Editing a helical minibinder against Phytophthora PLK4

The starting design is a 78-residue minibinder that lays its second and third helices against the serine/threonine-protein kinase PLK4 from Phytophthora.

Target sequence: MFIIVLQEYTLLEFLGEGATAQVYLAEHEASGARVAIKVIDKLLIQRAQLESKVRQEMVLHSELQHPHVLRVESVFEDARNYYMTLEYCARRSLSAVVKTLPGRKMDEQLVKRLFRQVVAGVVYLHASGVIHRDLKLANLLLTDTGNVKISDFGLAARLGLVFSFY

Starting design: DDDDDDDSPEGRRRRREGRRLVDRYIREIRRAKARGELSSVVFLFFAASAELPKDKHYRRALDEFQARAARELEDYLA

Folding the sequences together gives this model.
């Protein structure tokens, strides 16, 4: 039953867009589970000569499993698009959160806790042979339980496989 | 990484500059860590992470920075 494997989703809200993708909040029809769905237009990335890079990102990101790295739940495609279903982080990015704070300052104990999580994620990435290359507050997402997830592997590379791209 | 194959004198000079930046950022992080200055440590980590990707010749320097900085900070933050 192939429809069940793909988990049918209803798109709820446009969350944003980047250079290669649009992102939507979606809800799984049967379970009510919420995900972010990253929609990548094949024609757009082909014309920009980015398809190889986008496919590399999809493969690299979907192999990562760590409490502080954004989880990829599935990857699929149709004739027009590639799709990635991603763990939904209800509190958005640290960049967005900081902008809502008085004086744009965050409590020091909270900073320490969140930074500890970021460092743990980066250590995991390096041990896995992955370098992120775009670590900034906009790419650090918060869950509804206040935990950090490193996101956006569009500039990431594999250290152990780098020799073939020369 | 085809851009990282720039073996010209200019390319090599920029890569040396990147390595010097990494060493400076790591020294400043170690100094801030020794003083217990968490905000300085956090600022330096993200400042380097934002500066180094802007020049393709700093790409390997960025990789080295993240490896060294994350390892340096793992026990500090535990």
């Amino acid at each position: 039953m192939f429809i069940i494997v793909l988990q049918e989703y209803t798109l709820l809200e446009f969350l944003g867009e980047g250079a290669t993708a649009q992102v939507y909040l979606a809800e799984h029809e049967a379970s009510g589970a919420r995900v972010a769905i990253k929609v990548i237009d094949k024609l757009l990335i082909q014309r920009a000569q980015l398809e190889s890079k986008v496919r590399q990102e999809m493969v690299l990101h979907s192999e990562l499993q760590h409490p502080h790295v954004l989880r990829v739940e599935s990857v699929f495609e149709d004739a027009r698009n590639y799709y990635m279903t991603l763990e939904y982080c209800a509190r958005r990015s640290l960049s967005a959160v900081v902008k809502t704070l008085p004086g744009r300052k965050m409590d020091e104990q909270l900073v320490k806790r969140l930074f500890r999580q970021v460092v743990a994620g980066v250590v995991y990435l390096h041990a896995s042979g992955v370098i992120h290359r775009d670590l900034k507050l906009a790419n650090l997402l918060l869950t509804d339980t206040g935990n950090v997830k490193i996101s956006d592997f569009g500039l990431a590379a594999r250290l152990g496989l780098v020799f073939s791209f020369y | 990484d085809d851009d990282d194959d720039d073996d010209s004198p200019e390319g090599r000079r920029r890569r040396r500059e990147g390595r010097r930046l990494v060493d400076r950022y790591i020294r400043e992080i170690r100094r801030a860590k020794a003083r217990g200055e968490l905000s300085s440590v956090v600022f330096l980590f993200f400042a380097a992470s934002a500066e180094l990707p802007k020049d393709k010749h700093y790409r390997r320097a960025l990789d080295e920075f993240q490896a060294r900085a994350a390892r340096e900070l793992e026990d500090y933050l535990a």

Binder residues V42, F45 and F46 on helix 2, with L73 and L77 on helix 3, gather around target F115. F45 and F46 also reach target L135. At the more polar end of the site, binder R59 and L62 lie against target R133, and binder D63 forms a salt bridge with it. Every target residue named here is numbered above 100, and lower numbers belong to the binder.

All verdicts on binding come from scoring the interfaces of predicted structures, so both structures and outcomes are computed rather than measured. Each round is compared with the incumbent, the best design up to that point.

Round 1, E74D, is predicted to be harmless and is not kept. The shorter acid on helix 3 no longer reaches target V123. Binder D63 loses its salt bridge but gains a hydrogen bond to target H126, and other small gains and losses appear to cancel.

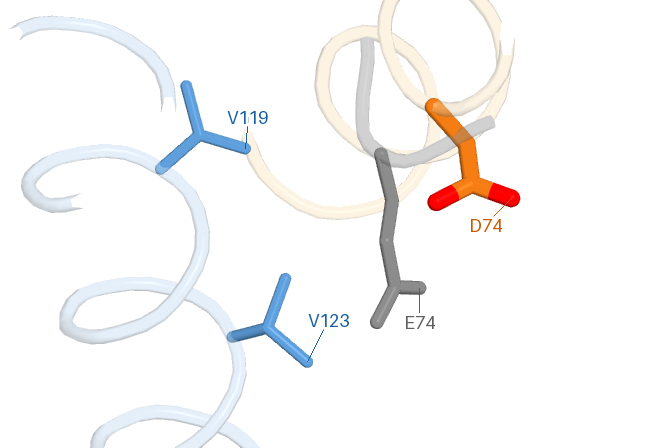
E74D near target V119 and V123, with the old side chain in gray, the new one in orange and target residues in blue. Throughout, dashed lines are the polar contacts of just the one model drawn; the text follows the consensus of the predictions, so the two can differ.

Round 2, F45I, is strongly disfavored by the calculation. The phenylalanine on helix 2 rests against target F115 and L135, and with isoleucine there the binder cannot be placed reliably at all. A shorter, beta-branched side chain probably cannot fill the space that the flat ring occupies. F45 stays.

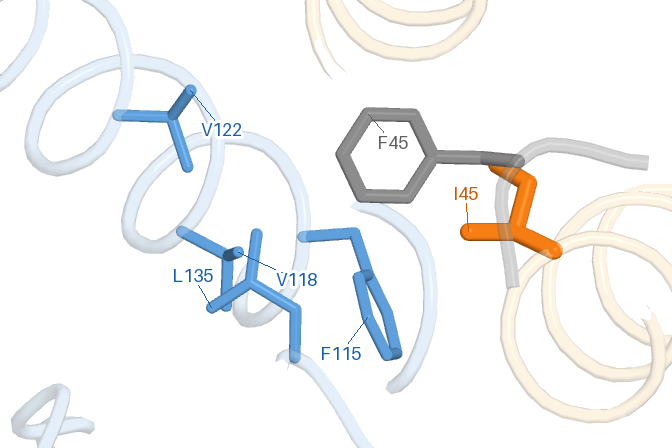
F45I with target F115, V118, V122 and L135.

In round 3, P53Y scores far below the incumbent and is dropped. The proline, at the end of helix 2, only grazes target R133, whereas tyrosine presses against it. Meanwhile D63 loses its salt bridge and binder F46 leaves target K136 and L137. The bulky ring may crowd this target loop, so that a new contact comes at the expense of existing ones.

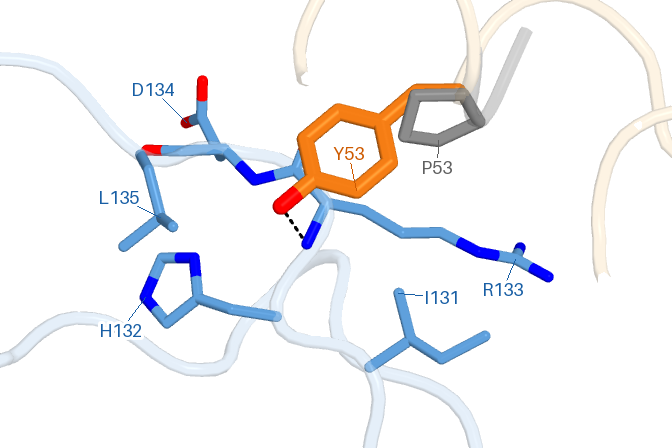
P53Y beside target I131 through L135, with the old binder laid onto the new pose.

Round 4, A67I, is predicted to boost binding greatly. Alanine on helix 3 scarcely reaches target H126, while isoleucine meets H126, I131, L159, F163 and Y166. The larger hydrocarbon side chain likely fills a mostly nonpolar hollow that a methyl group leaves open. Binder L38 also picks up target V111, and L62 slips off R133. The A67I design becomes the incumbent.

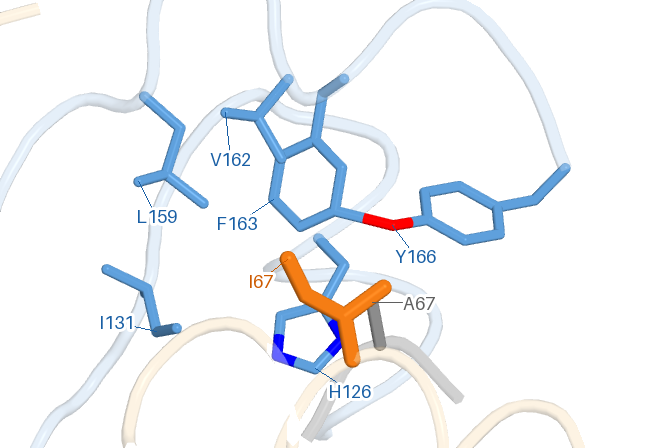
A67I among target H126, I131, L159, V162, F163 and Y166.

Round 5 tries I26L, which scores level with the incumbent and is set aside. Neither side chain at this helix 1 position holds a contact with the target, and the two are alike in size and chemistry. Binder I67 loses touch with target Y166 at no evident cost.

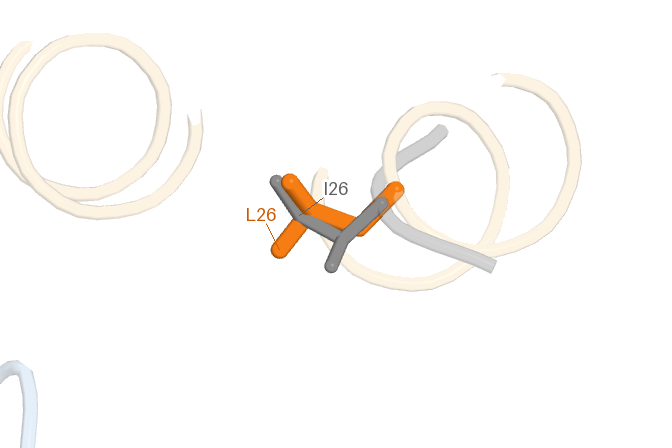
I26L, with no target residue close enough to draw.

L77W, in round 6, is neither favored nor disfavored, so L77 remains. Leucine near the end of helix 3 lies against target F115, R116 and V119 and makes a backbone hydrogen bond to R116. Tryptophan keeps that packing and adds K112, but the hydrogen bond is gone and I67 parts from target F163. There seems to be room for a large ring here, without a net reward.

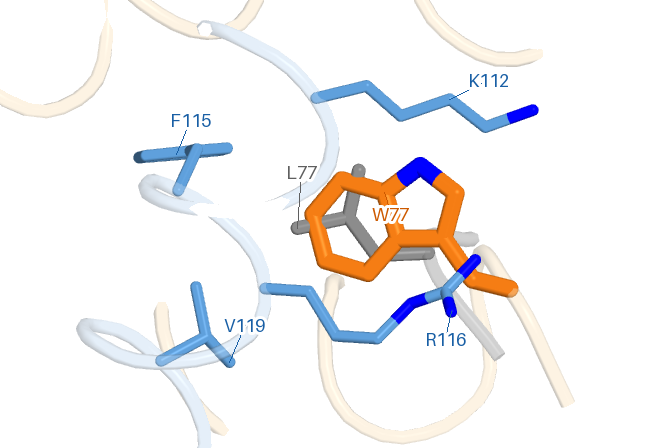
L77W with target K112, F115, R116 and V119.

Round 7, L73F, gives a poorer predicted binder and is discarded. Both side chains touch target F115 and V119, but the surroundings shift. Binder V41 and Y76 reach F115 and K54 pairs with target D134, while I67 loses F163 and Y166 and binder A70 leaves V122. The ring may be too bulky for this spot, nudging helix 3 out of its fit.

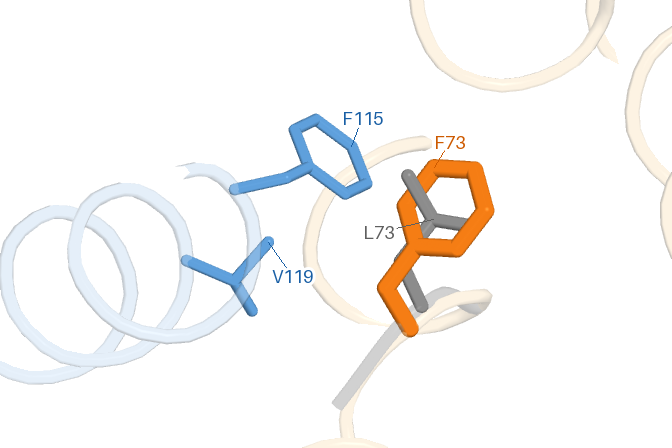
L73F against target F115 and V119.

V22A, the edit in round 8, is predicted to be helpful. This helix 1 position has no lasting contact with the target as either valine or alanine. Elsewhere, L62 returns to R133 and A70 leaves V122. The contacts do not clearly explain the gain, though alanine suits helices and might alter how the binder's own helices settle together. The incumbent now carries V22A/A67I.

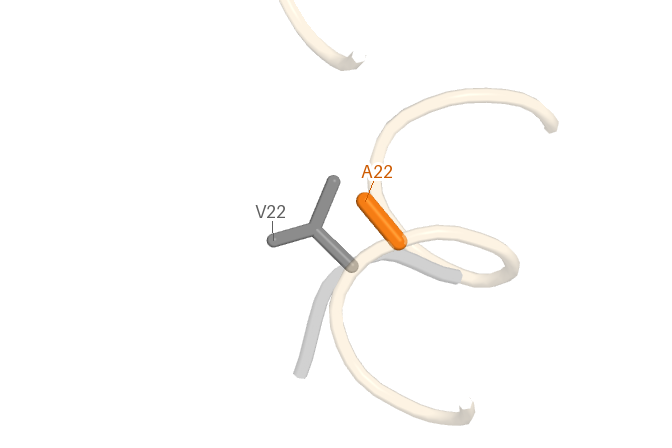
V22A, with no target residue near enough to be shown.

In round 9, L38F leaves predicted binding about where it was and is not adopted. Leucine on helix 2 lies along target E108 and K112. Phenylalanine keeps K112 and trades E108 for V111 and F115. This edge of the site appears to accept either hydrophobic shape.

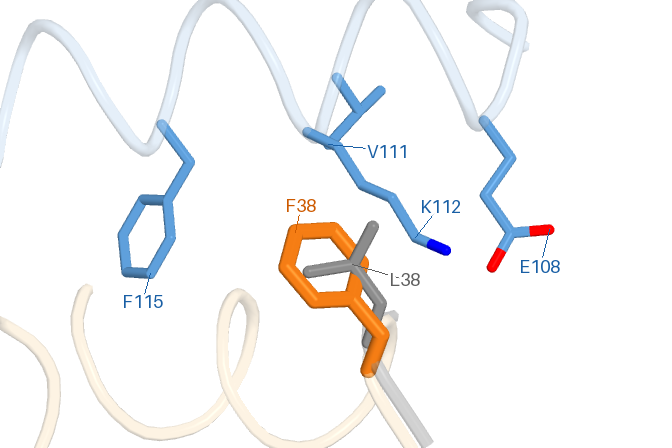
L38F with target E108, V111, K112 and F115.

Round 10, E74Q, scores about the same as the incumbent, which stands. Glutamine rests on target V123 just as glutamate does. Taken with E74D, this suggests that neither the charge nor the V123 contact matters much.

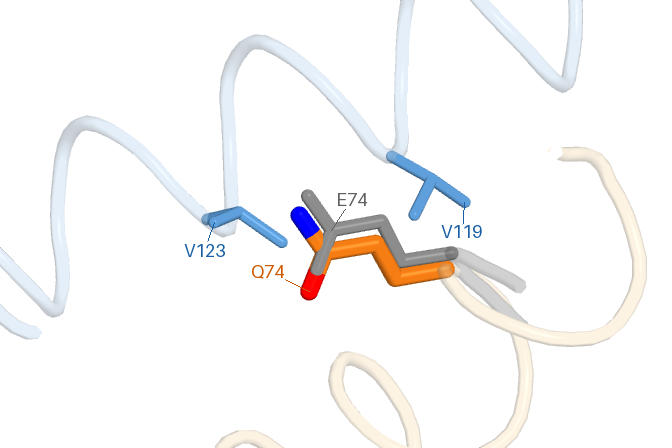
E74Q near target V119 and V123.

The calculation is indifferent to E64A in round 11, and E64 is retained. Neither residue at this helix 3 position engages the target steadily, so removing the acid gives up no interaction with it.

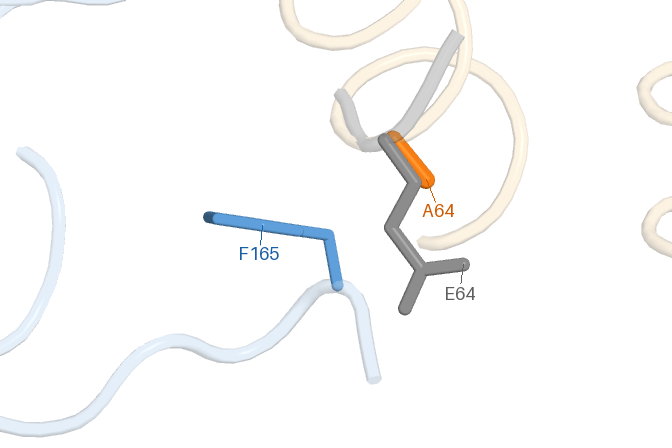
E64A with target F165.

Round 12, F45M, is predicted to diminish binding and is rejected. Methionine fails to hold the contacts that phenylalanine makes with target F115 and L135. Binder L62 also comes off R133, and L77 off V119. With both isoleucine and methionine falling short, hydrophobicity alone seems insufficient here, and the breadth and rigidity of the ring probably matter.

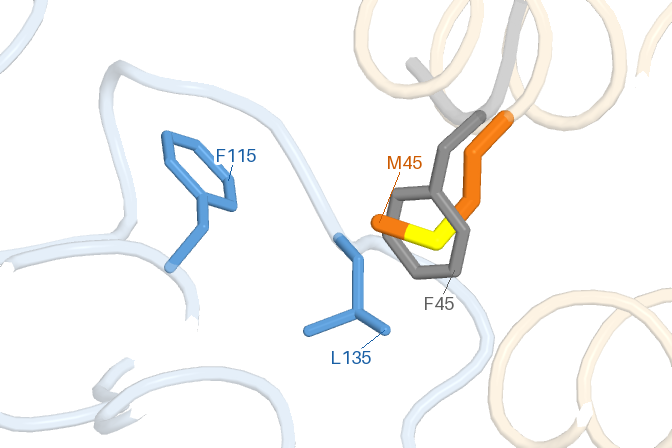
F45M beside target F115 and L135.

K56R, in round 13, makes no clear difference to the prediction and is not carried forward. It exchanges one long, positive side chain for another on helix 3, and neither keeps a contact with the target.

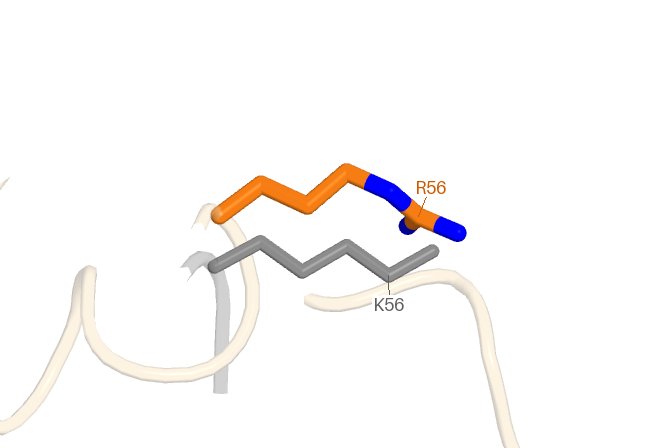
K56R, with no target residue within drawing range.

Round 14 tests A78M, which is predicted to be harmless. The binder's terminal alanine just brushes target R116, and methionine extends onto R116 and A120. Packing by a flexible side chain at the chain's end may be too loose to count for much. The incumbent keeps A78.

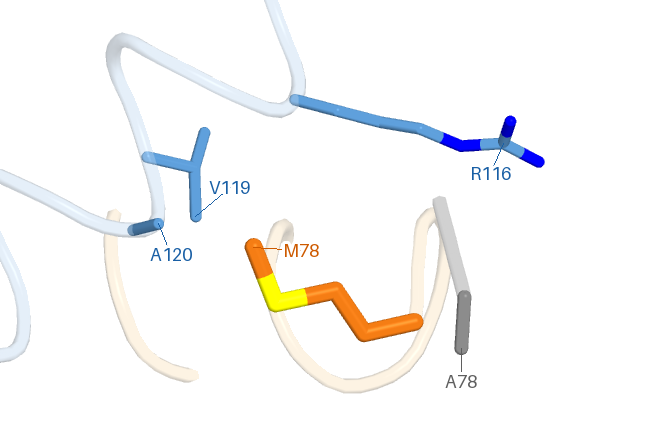
A78M with target R116, V119 and A120.

In round 15, L62I scores below the incumbent and is dropped. Leucine on helix 3 lies against target R133, whose long side chain offers some nonpolar surface, and isoleucine loses that contact. Branching nearer the backbone may shorten its reach and suit the helix less well. The lost contact may not be the whole cause, since it also disappears with A67I.

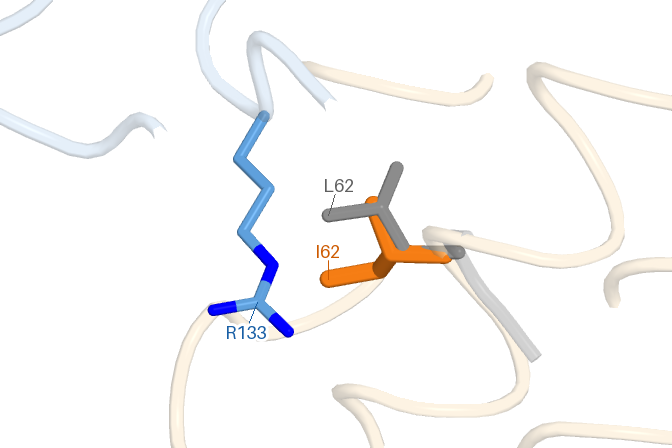
L62I next to target R133.

Round 16, D75E, is an equally good predicted binder, and the incumbent is unchanged. The acid on helix 3 has no stable partner on the target at either length. Binder A70 regains V122 without apparent benefit.

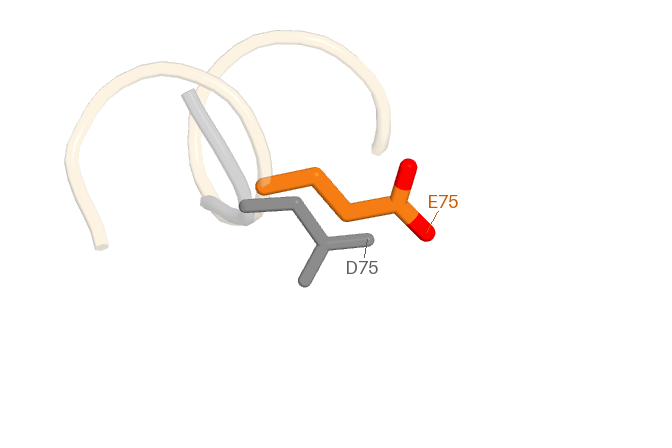
D75E, with no target residue close enough to draw.

D1L, in round 17, is neutral in the calculation and is not kept. The first residue belongs to the binder's acidic tail and makes no steady contact with the target, whether charged or hydrophobic.

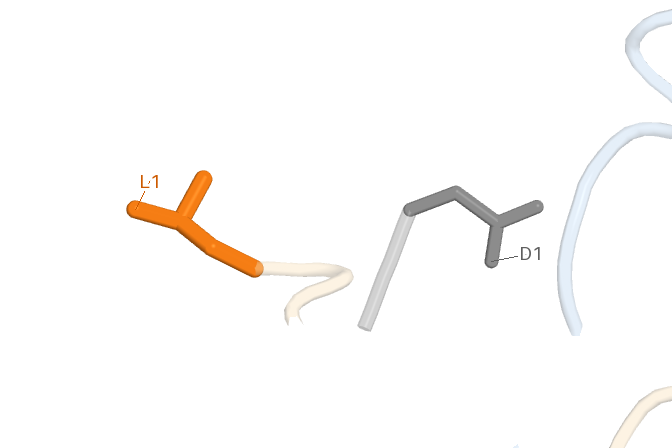
D1L, with the old binder laid onto the new pose and no target residue near enough to show.

The best design overall is V22A/A67I. It scores far above the starting design, and its interface is predicted with confidence. In this model I67 rests on target H126 and L159, binder S49 touches L135, and binder Q66 hydrogen bonds to the backbone of R133.

Final design: DDDDDDDSPEGRRRRREGRRLADRYIREIRRAKARGELSSVVFLFFAASAELPKDKHYRRALDEFQIRAARELEDYLA

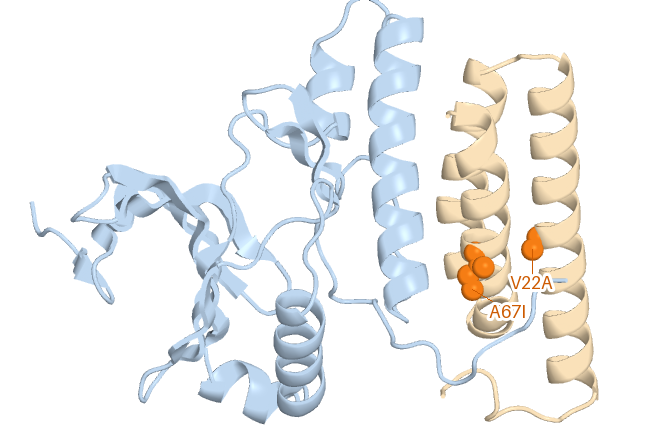
The final complex, with the target in pale blue, the binder in pale orange and the side chains that differ from the start as orange spheres.

For this target, the predictions favor a closely fitted hydrophobic face centered on target F115, supplied by binder V42, F45, F46, L73 and L77. Position 45 does best with its aromatic ring between F115 and L135, and position 73 with leucine rather than phenylalanine. Position 67 prefers isoleucine to alanine for reaching H126 and L159, which gives the largest predicted gain. Around target R133, the favored design keeps leucine at 62 and the D63 salt bridge. Away from the interface, alanine is preferred to valine at 22, for uncertain reasons.

The edits to avoid are aliphatic or flexible replacements for F45, a bulky ring at 53 or 73, and beta branching at 62. Larger side chains at 38, 77 and 78 are tolerated, as are the edits tried at 1, 26, 56, 64, 74 and 75, but none is predicted to strengthen binding.